Researcher: The surface this antibody Fv covers is a patch of helices and adjoining loops, rich in charged side chains, on a helix-turn-helix protein from Flavobacteriaceae.

The target sequence is: MLTKSEENKILTELGKRVRELREQKNVTQYNLATDAEISKNQVGRLERGEYKVSIITLVKLGKALDVDFREFFKYL

The starting Fv is: VH: QVQLVQSGAEVKKPGASVKVSCKAFGYSISDHTTHWVRQAPGQGLEWVGWIFRNRGRTRYAQKFQGRVTMTRDTSISTAYMELSRLRSDDTAVYYCARERKGSLNVLDSWGQGTMVTVSS VL: DIQMTQSPSSVSASVGDRVTIACQASQYIFDNLNWYQQRPGKAPQLLIYAATNLESGVPSRFSGSGSGTDFTLTINSLQPEDFATYYCQQGRLLPVTFGGGTKLEIK

Predicted starting complex, target first:
Amino acid sequence: MLTKSEENKILTELGKRVRELREQKNVTQYNLATDAEISKNQVGRLERGEYKVSIITLVKLGKALDVDFREFFKYL
Amino acid sequence: QVQLVQSGAEVKKPGASVKVSCKAFGYSISDHTTHWVRQAPGQGLEWVGWIFRNRGRTRYAQKFQGRVTMTRDTSISTAYMELSRLRSDDTAVYYCARERKGSLNVLDSWGQGTMVTVSS
Amino acid sequence: DIQMTQSPSSVSASVGDRVTIACQASQYIFDNLNWYQQRPGKAPQLLIYAATNLESGVPSRFSGSGSGTDFTLTINSLQPEDFATYYCQQGRLLPVTFGGGTKLEIK
């Protein structure tokens, strides 16, 4: 059974990796949001671990950053 | 089928600039991030920077910041690296390399290299 | 920056030998480690990507292993064309960094 603490750690680790890859590509949160067709607020919340992101959204983020979305799970 | 062809060797004096071209065959340069890597005679490989496939954003290694500019002309599928204020320790072979689409810094095709010699 | 340490810096071996080359990262790089072969006077060529995946067209006598900080390239049954310099390269963080190289020479 997944605890709240475990859930929060998963989302935080995921968001940390998304930010890492975005910054590495020299892409702003606004540019990433536009390319992934989600709001800038959602990108910000995702990167802080405050957003339960869908798999489809992760695929869109991966396409926008030109990485396989599996890269987002590397801290996990 | 995939091939990167670079411009010919250059001999430069200290203080000059050099611009190396890298023409892509078998793919569009706008679909892949292009890296530049150099190798001084008898030495290892040193990353210079990249031009990201999305909107041509660039990142440079710190030691080249302010002296290097990477650009591309997508209409002729060609990337360029310009290095200014050359010094003798910039003598090296400069390679362009293609990043595999969807990978993270995997360089799956390399140009033949361009020798840049900086001497008095 | 992530420093990549390769060992040995050179190795002498005979055709048919098994050779291993080590590569160590100064920070955790997951499996973001690639191996390149550079023959004299030629550009590097990708051999192995993501630590263990053999690039298309590369002979099966080449293999990669490891994860995290410690990685190994293994060449089974050396052939004459394998005498070259080998580089590891981390891809996790910018700047992209390479190991110092391992020159494989005929004995």
């Amino acid at each position: 059974m997944l605890t709240k603490s475990e859930e929060n750690k998963i989302l935080t680790e995921l968001g940390k990796r998304v930010r890492e890859l975005r910054e590495q590509k020299n892409v702003t949160q606004y540019n990433l949001a536009t390319d992934a067709e989600i709001s800038k607020n959602q990108v910000g919340r995702l990167e802080r671990g405050e957003y339960k992101v869908s798999i489809i959204t992760l695929v869109k983020l991966g396409k926008a950053l030109d990485v396989d979305f599996r890269e987002f799970f590397k801290y996990l | 089928q995939v091939q990167l062809v670079q411009s010919g060797a250059e001999v430069k004096k200290p203080g000059a600039s050099v611009k190396v071209s890298c023409k892509a065959f078998g793919y569009s340069i706008s679909d892949h991030t292009t890296h530049w890597v150099r190798q001084a005679p008898g030495q290892g490989l040193e990353w210079v920077g990249w031009i990201f496939r999305n909107r041509g954003r660039t990142r440079y290694a710190q030691k080249f910041q302010g002296r290097v500019t990477m650009t591309r002309d997508t209409s002729i599928s060609t990337a360029y690296m310009e290095l200014s204020r050359l010094r003798s320790d910039d003598t090296a072979v400069y390679y362009c390399a293609r990043e595999r689409k969807g990978s993270l810094n995997v360089l799956d095709s390399w140009g033949q290299g361009t020798m840049v010699t900086v001497s008095s | 920056d992530i420093q990549m340490t390769q060992s040995p810096s050179s190795v002498s071996a005979s055709v048919g030998d098994r050779v291993t080359i080590a590569c160590q990262a100064s920070q955790y790089i997951f499996d973001n480690l690639n191996w390149y072969q550079q023959r004299p006077g030629k550009a590097p060529q990708l051999l192995i990507y993501a630590a263990t995946n053999l690039e298309s067209g590369v002979p099966s006598r080449f293999s990669g292993s490891g994860s995290g900080t410690d990685f190994t390239l293994t060449i089974n049954s050396l052939q004459p064309e394998d005498f070259a310099t080998y580089y590891c390269q981390q891809g996790r963080l910018l700047p992209v960094t390479f190991g110092g190289g391992t020159k494989l020479e005929i004995k």

How should I read the results?

Modeller: Structures and binding verdicts alike are predictions from a modelled interface, not measurements. H: and L: mark the binder's heavy and light chains, and target residues have no prefix. Numbering runs sequentially along each chain rather than by an antibody scheme. Each step is compared with the baseline, the best design so far.

Researcher: What does L:Gly91Tyr do in CDR-L3?

Modeller: It underperforms in silico. Glycine and tyrosine both only graze Gln24, but contacts shift elsewhere. H:Arg57 gains a salt bridge to Asp35, for instance, while H:Thr58 and H:Arg59 lose hydrogen bonds to Glu23, Gln24 and Asn26. The larger residue may disturb how the loops sit.

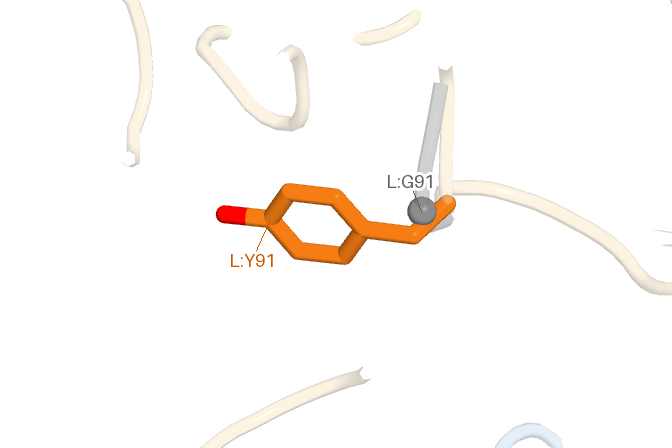
L:Gly91Tyr is shown with the old binder laid onto the new pose, the old side chain gray and the new orange; target residues, blue in close-ups, are too distant to be drawn. Here and below, any dashes link polar atoms that lie close in one sampled model; the text goes by what most predictions agree on, which may be fewer bonds.

Researcher: And L:Asn32Leu, in CDR-L1?

Modeller: Predicted binding is weaker. Asparagine hydrogen-bonds to Glu71, whereas leucine merely brushes Arg17, Glu71 and Tyr75. A greasy side chain probably suits these charged surroundings poorly, and the starting design remains the baseline.

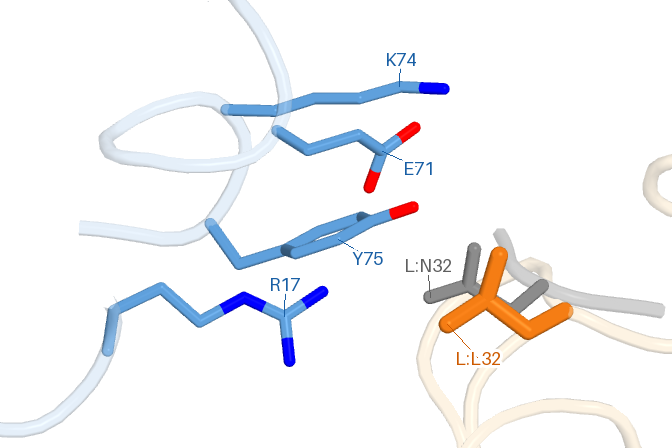
L:Asn32Leu is shown with target Arg17, Glu71, Lys74 and Tyr75.

Researcher: What about H:Arg57Thr, in CDR-H2?

Modeller: Predicted affinity is higher, so this becomes the baseline. Arginine bonds to the Asn26 backbone and rests against Val27. Threonine instead hydrogen-bonds to the Lys25 backbone and rests against Asn26, while nearby H:Arg55 gains contact with Asn31. A short polar residue seems to fit this target loop more snugly.

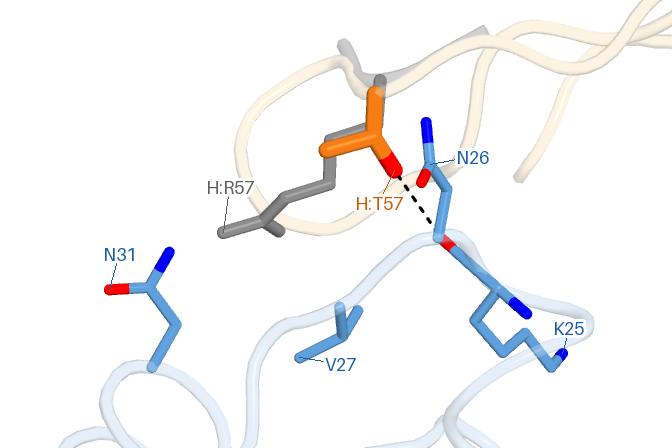
H:Arg57Thr is shown with target Lys25, Asn26, Val27 and Asn31.

Researcher: How does H:Arg59Gln fare, in the same CDR?

Modeller: Predicted binding is essentially unchanged, and arginine stays. Glutamine reproduces its hydrogen bonds to the Glu23 and Gln24 backbone and its packing against Asn26, which suggests these contacts need no positive charge.

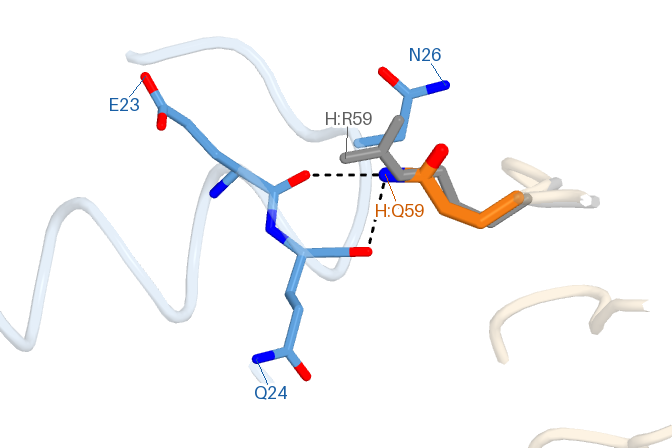
H:Arg59Gln is shown with target Glu23, Gln24 and Asn26.

Researcher: What happens with H:Gly102Ser, in CDR-H3?

Modeller: It ties with the baseline in silico and is not kept. Both residues hydrogen-bond to Asp66 and Asp68 through their own backbone, so the added side chain brings no new contact.

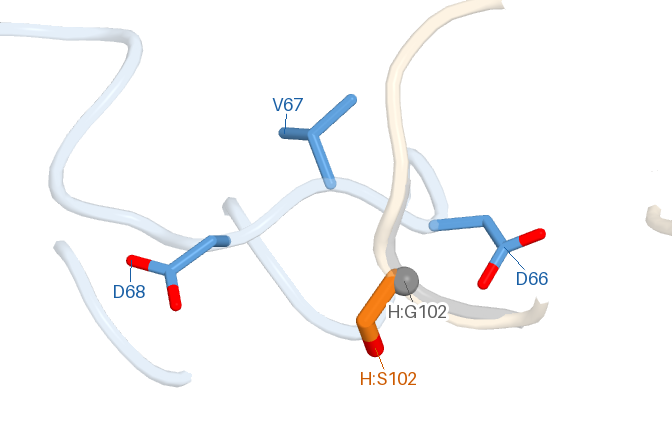
H:Gly102Ser is shown with target Asp66, Val67 and Asp68.

Researcher: And H:Phe52Arg, in CDR-H2?

Modeller: That is a poorer predicted binder. Phenylalanine lies across Lys25, Val27, Leu65 and Asp66. Arginine gains a salt bridge to Asp66 and a bond to the Ala64 backbone, but retains only the Lys25 packing, and H:Asn54, H:Arg55 and H:Thr57 lose hydrogen bonds. The charge pair apparently cannot replace a ring that seats the loop.

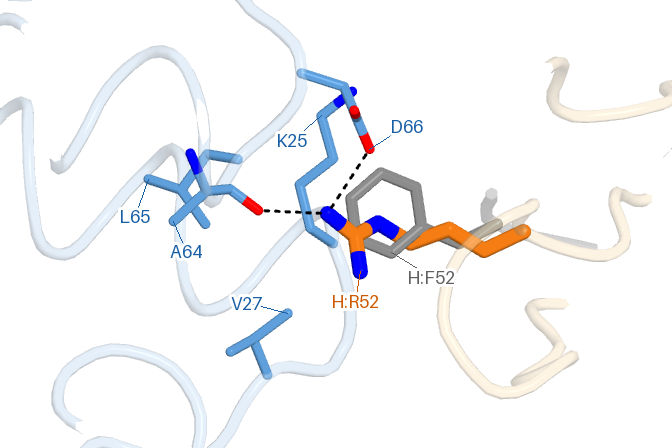
H:Phe52Arg is shown with target Lys25, Val27, Ala64, Leu65 and Asp66.

Researcher: What does H:Gly102Ala give?

Modeller: About the same predicted affinity, so glycine stays. The backbone bonds to Asp66 and Asp68 persist, as with serine, and there seems to be room for a methyl group.

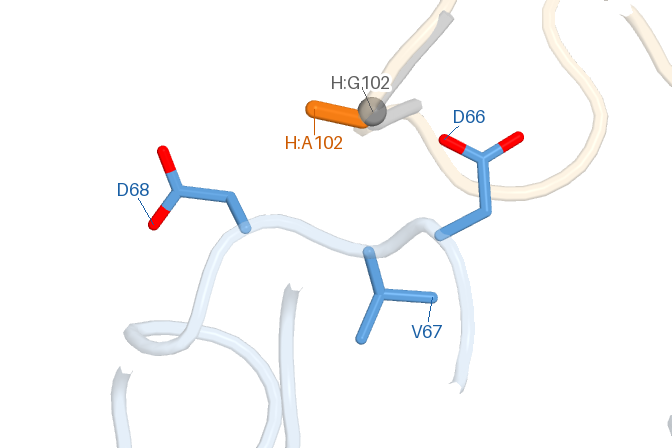
H:Gly102Ala is shown with target Asp66, Val67 and Asp68.

Researcher: How about L:Gly91Asp?

Modeller: Predicted affinity is lower. Neither residue holds a steady target contact, but L:Phe30 loses Lys74, L:Leu93 loses Glu20, and L:Arg92 loses its backbone bond to Gln24, although L:Asn32 gains a bond to Tyr75. Together with the tyrosine result, this suggests the loop needs glycine's small size or flexibility.

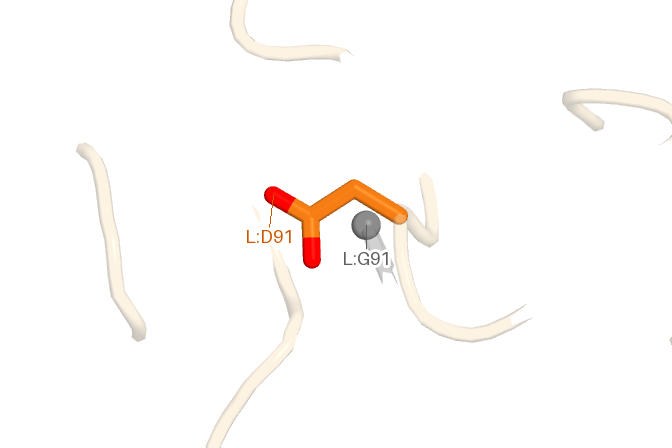
L:Gly91Asp is shown with no target residue near enough to draw.

Researcher: And L:Asn32Ser?

Modeller: It outperforms the baseline in silico and is carried forward with H:Arg57Thr. Serine gives up the Glu71 hydrogen bond and only skims Lys74, and L:Arg92 loses its bond to Gln24. However, L:Tyr28 and L:Phe30 now reach Leu76, and H:Arg59 settles against Gln24. Unlike leucine, a small polar residue may let CDR-L1 approach the target's tail.

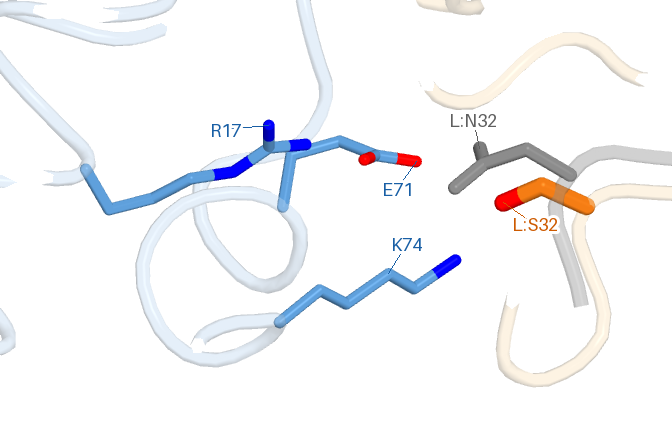
L:Asn32Ser is shown with target Arg17, Glu71 and Lys74.

Researcher: What comes of L:Leu94Asp, in CDR-L3?

Modeller: Predicted binding is far weaker. Leucine sits against Gln24, which aspartate hardly reaches. Some hydrogen bonds appear elsewhere, but H:Thr57 loses Lys25 and Asn26, and H:Arg59 loses its Gln24 packing. Leucine's nonpolar bulk probably supports this region, where both chains meet the target.

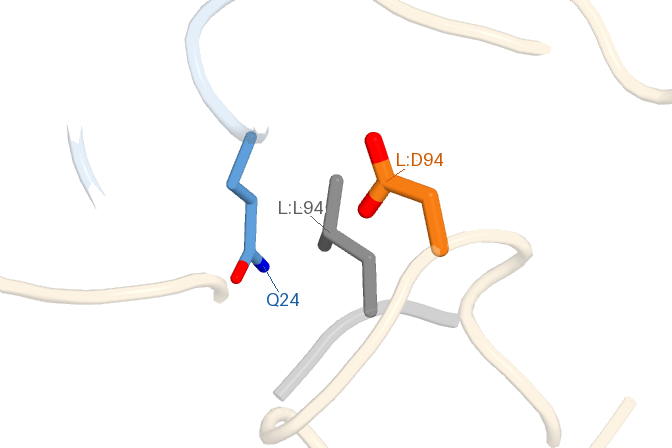
L:Leu94Asp is shown with target Gln24.

Researcher: What about H:Glu99Gln + L:Ser32Asn, in CDR-H3 and CDR-L1?

Modeller: The pair underperforms in silico. Glutamine removes a negative charge near Asp66 but makes only glancing contact, as does the restored asparagine near Glu71 and Lys74. H:Leu104 loses Leu21 and Val67, and L:Tyr28 loses Leu76. Undoing the serine could account for the decline, though the glutamine's own effect is not isolated.

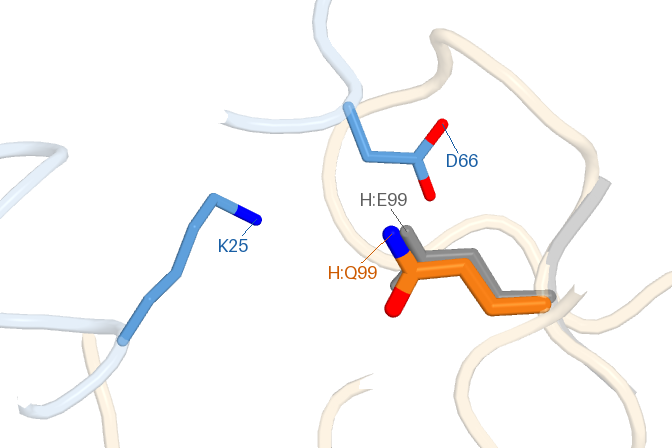
H:Glu99Gln is shown with target Lys25 and Asp66.

Researcher: And H:Gly102Val + L:Phe30Ala, in those same loops?

Modeller: Predicted affinity holds level, and neither is kept. Valine retains the backbone bond to Asp66 and trades the one to Asp68 for packing against Val67 and Asp68. Alanine still meets Lys74 and Tyr75, but both it and L:Tyr28 lack the Leu76 contact, while neighbours gain hydrogen bonds to Asp66 and Tyr75. Gains and losses may cancel.

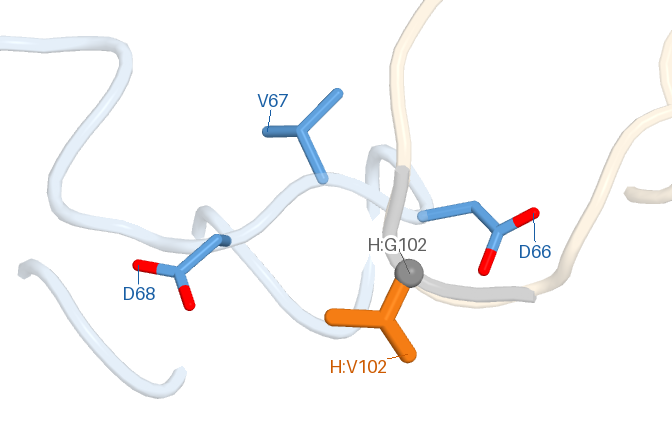
H:Gly102Val is shown with target Asp66, Val67 and Asp68.

Researcher: How does H:Phe52Tyr + H:Asn54Asp do in CDR-H2?

Modeller: It is a much poorer predicted binder. Tyrosine keeps Lys25 and Val27 and bonds to the Ala64 backbone, but no longer lies against Leu65 and Asp66. Aspartate loses asparagine's bond to Ala64 and puts a negative charge near Asp35. Lost packing and repulsion are both plausible causes, and this step cannot separate them.

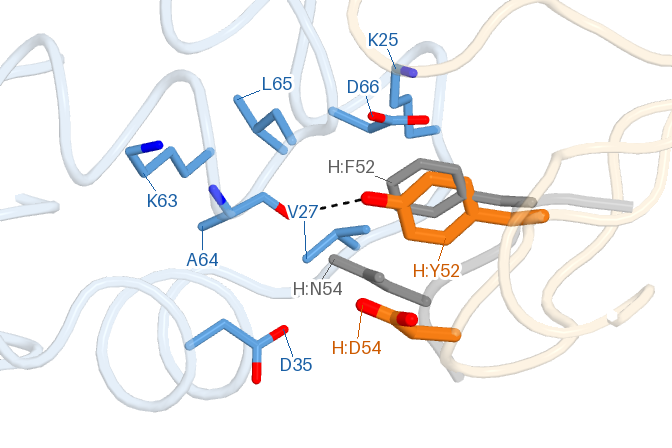
H:Phe52Tyr + H:Asn54Asp is shown with target residues including Lys25, Val27, Asp35, Ala64, Leu65 and Asp66.

Researcher: What about H:Trp50Gln + H:Gly102Ser, in CDR-H2 and CDR-H3?

Modeller: Predicted binding is stronger, and both join the baseline. Tryptophan leans on Lys25, whereas glutamine only brushes Gln24 and Lys25. Serine keeps the backbone bonds to Asp66 and Asp68. Its earlier neutral result hints at a role for the glutamine or the combination, but the contacts do not explain the gain.

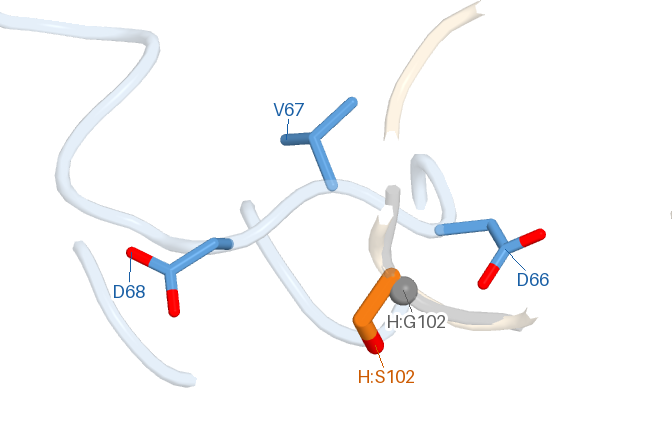
H:Gly102Ser is shown with target Asp66, Val67 and Asp68.

Researcher: And H:Arg55Gln + H:Arg59Asn, both in CDR-H2?

Modeller: Together they lower predicted affinity. H:Gln55 stays against Asn31, but the salt bridge to Asp35 becomes a hydrogen bond. H:Asn59 bonds to the Glu23 and Gln24 backbone, yet loses the packing against Gln24 and Asn26. The missing charge pair, the shorter reach or both could be responsible.

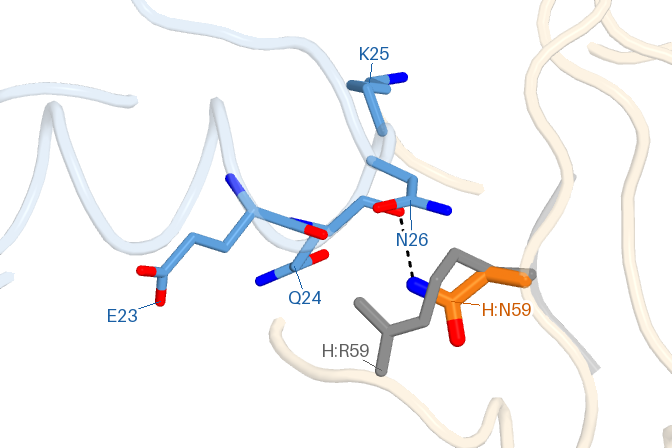
H:Arg59Asn is shown with target Glu23, Gln24, Lys25 and Asn26.

Researcher: What does L:Tyr28Val do in CDR-L1?

Modeller: It is a comparable predicted binder, so tyrosine stays. Either side chain rests against Leu76, suggesting that this nonpolar contact does not require a ring.

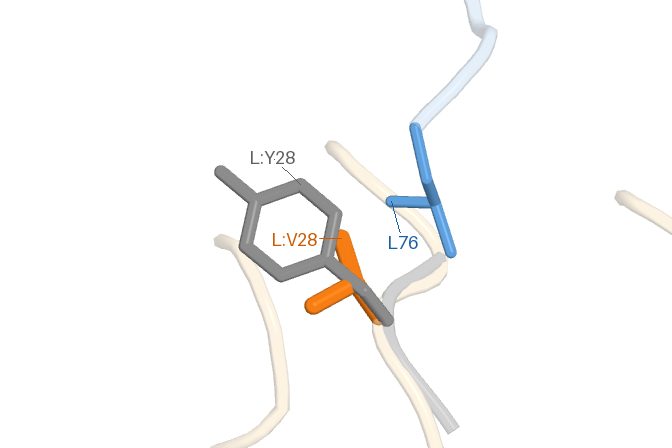
L:Tyr28Val is shown with target Leu76.

Researcher: How about H:Thr57Arg + H:Ser102Gly?

Modeller: Predicted affinity is far lower. Arginine still meets Asn26 but lacks threonine's bond to the Lys25 backbone, and H:Phe52 comes away from Val27, Leu65 and Asp66. Glycine keeps serine's backbone bonds. The earlier single mutations make the arginine the likelier cause, although neither reversal is isolated on this baseline.

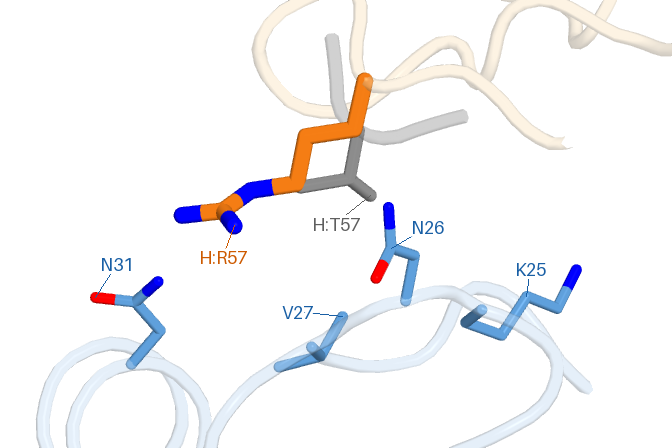
H:Thr57Arg is shown with target Lys25, Asn26, Val27 and Asn31.

Researcher: Which design is best overall?

Modeller: The one carrying H:Trp50Gln + H:Arg57Thr + H:Gly102Ser + L:Asn32Ser. Its predicted binding is far stronger than the starting design's, and its interface is modelled with confidence.

Its sequence is: VH: QVQLVQSGAEVKKPGASVKVSCKAFGYSISDHTTHWVRQAPGQGLEWVGQIFRNRGTTRYAQKFQGRVTMTRDTSISTAYMELSRLRSDDTAVYYCARERKSSLNVLDSWGQGTMVTVSS VL: DIQMTQSPSSVSASVGDRVTIACQASQYIFDSLNWYQQRPGKAPQLLIYAATNLESGVPSRFSGSGSGTDFTLTINSLQPEDFATYYCQQGRLLPVTFGGGTKLEIK

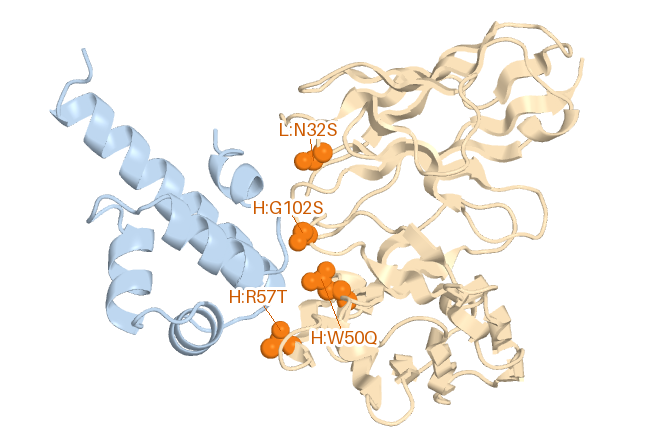
The whole final complex is shown with the target pale blue, the binder pale orange and the side chains that differ from the start as orange spheres.

Researcher: So what does this target want from a binder?

Modeller: In the heavy chain, the predictions favor a nonpolar ring, H:Phe52, spanning Lys25, Val27, Leu65 and Asp66. Around it, short polar H:Asn54 and H:Thr57 bond to the target's backbone, while H:Arg53 and H:Arg55 pair with Asp66 and Asp35. A long hydrogen-bond donor, arginine or glutamine, suits H:59. In CDR-H3, H:Leu104 supplies packing, and H:102 works through its backbone and accepts several small residues. H:Gln50 is favored in combination with H:Ser102.

In the light chain, they favor small polar L:Ser32, glycine at L:91 and nonpolar L:Leu94 against Gln24. L:Tyr28 and L:Phe30 cover the target's tail, though their rings appear replaceable. L:Asp31 and L:Arg92 form salt bridges with Lys74 and Glu20, which no mutation tests directly.

The predictions argue against arginine at H:52 or H:57, leucine at L:32, tyrosine or aspartate at L:91, and especially aspartate at L:94. They also disfavor H:Arg55Gln + H:Arg59Asn and, strongly, H:Phe52Tyr + H:Asn54Asp. Overall, they favor side chains that keep neighbouring residues seated on the target, even at the cost of a direct contact of their own.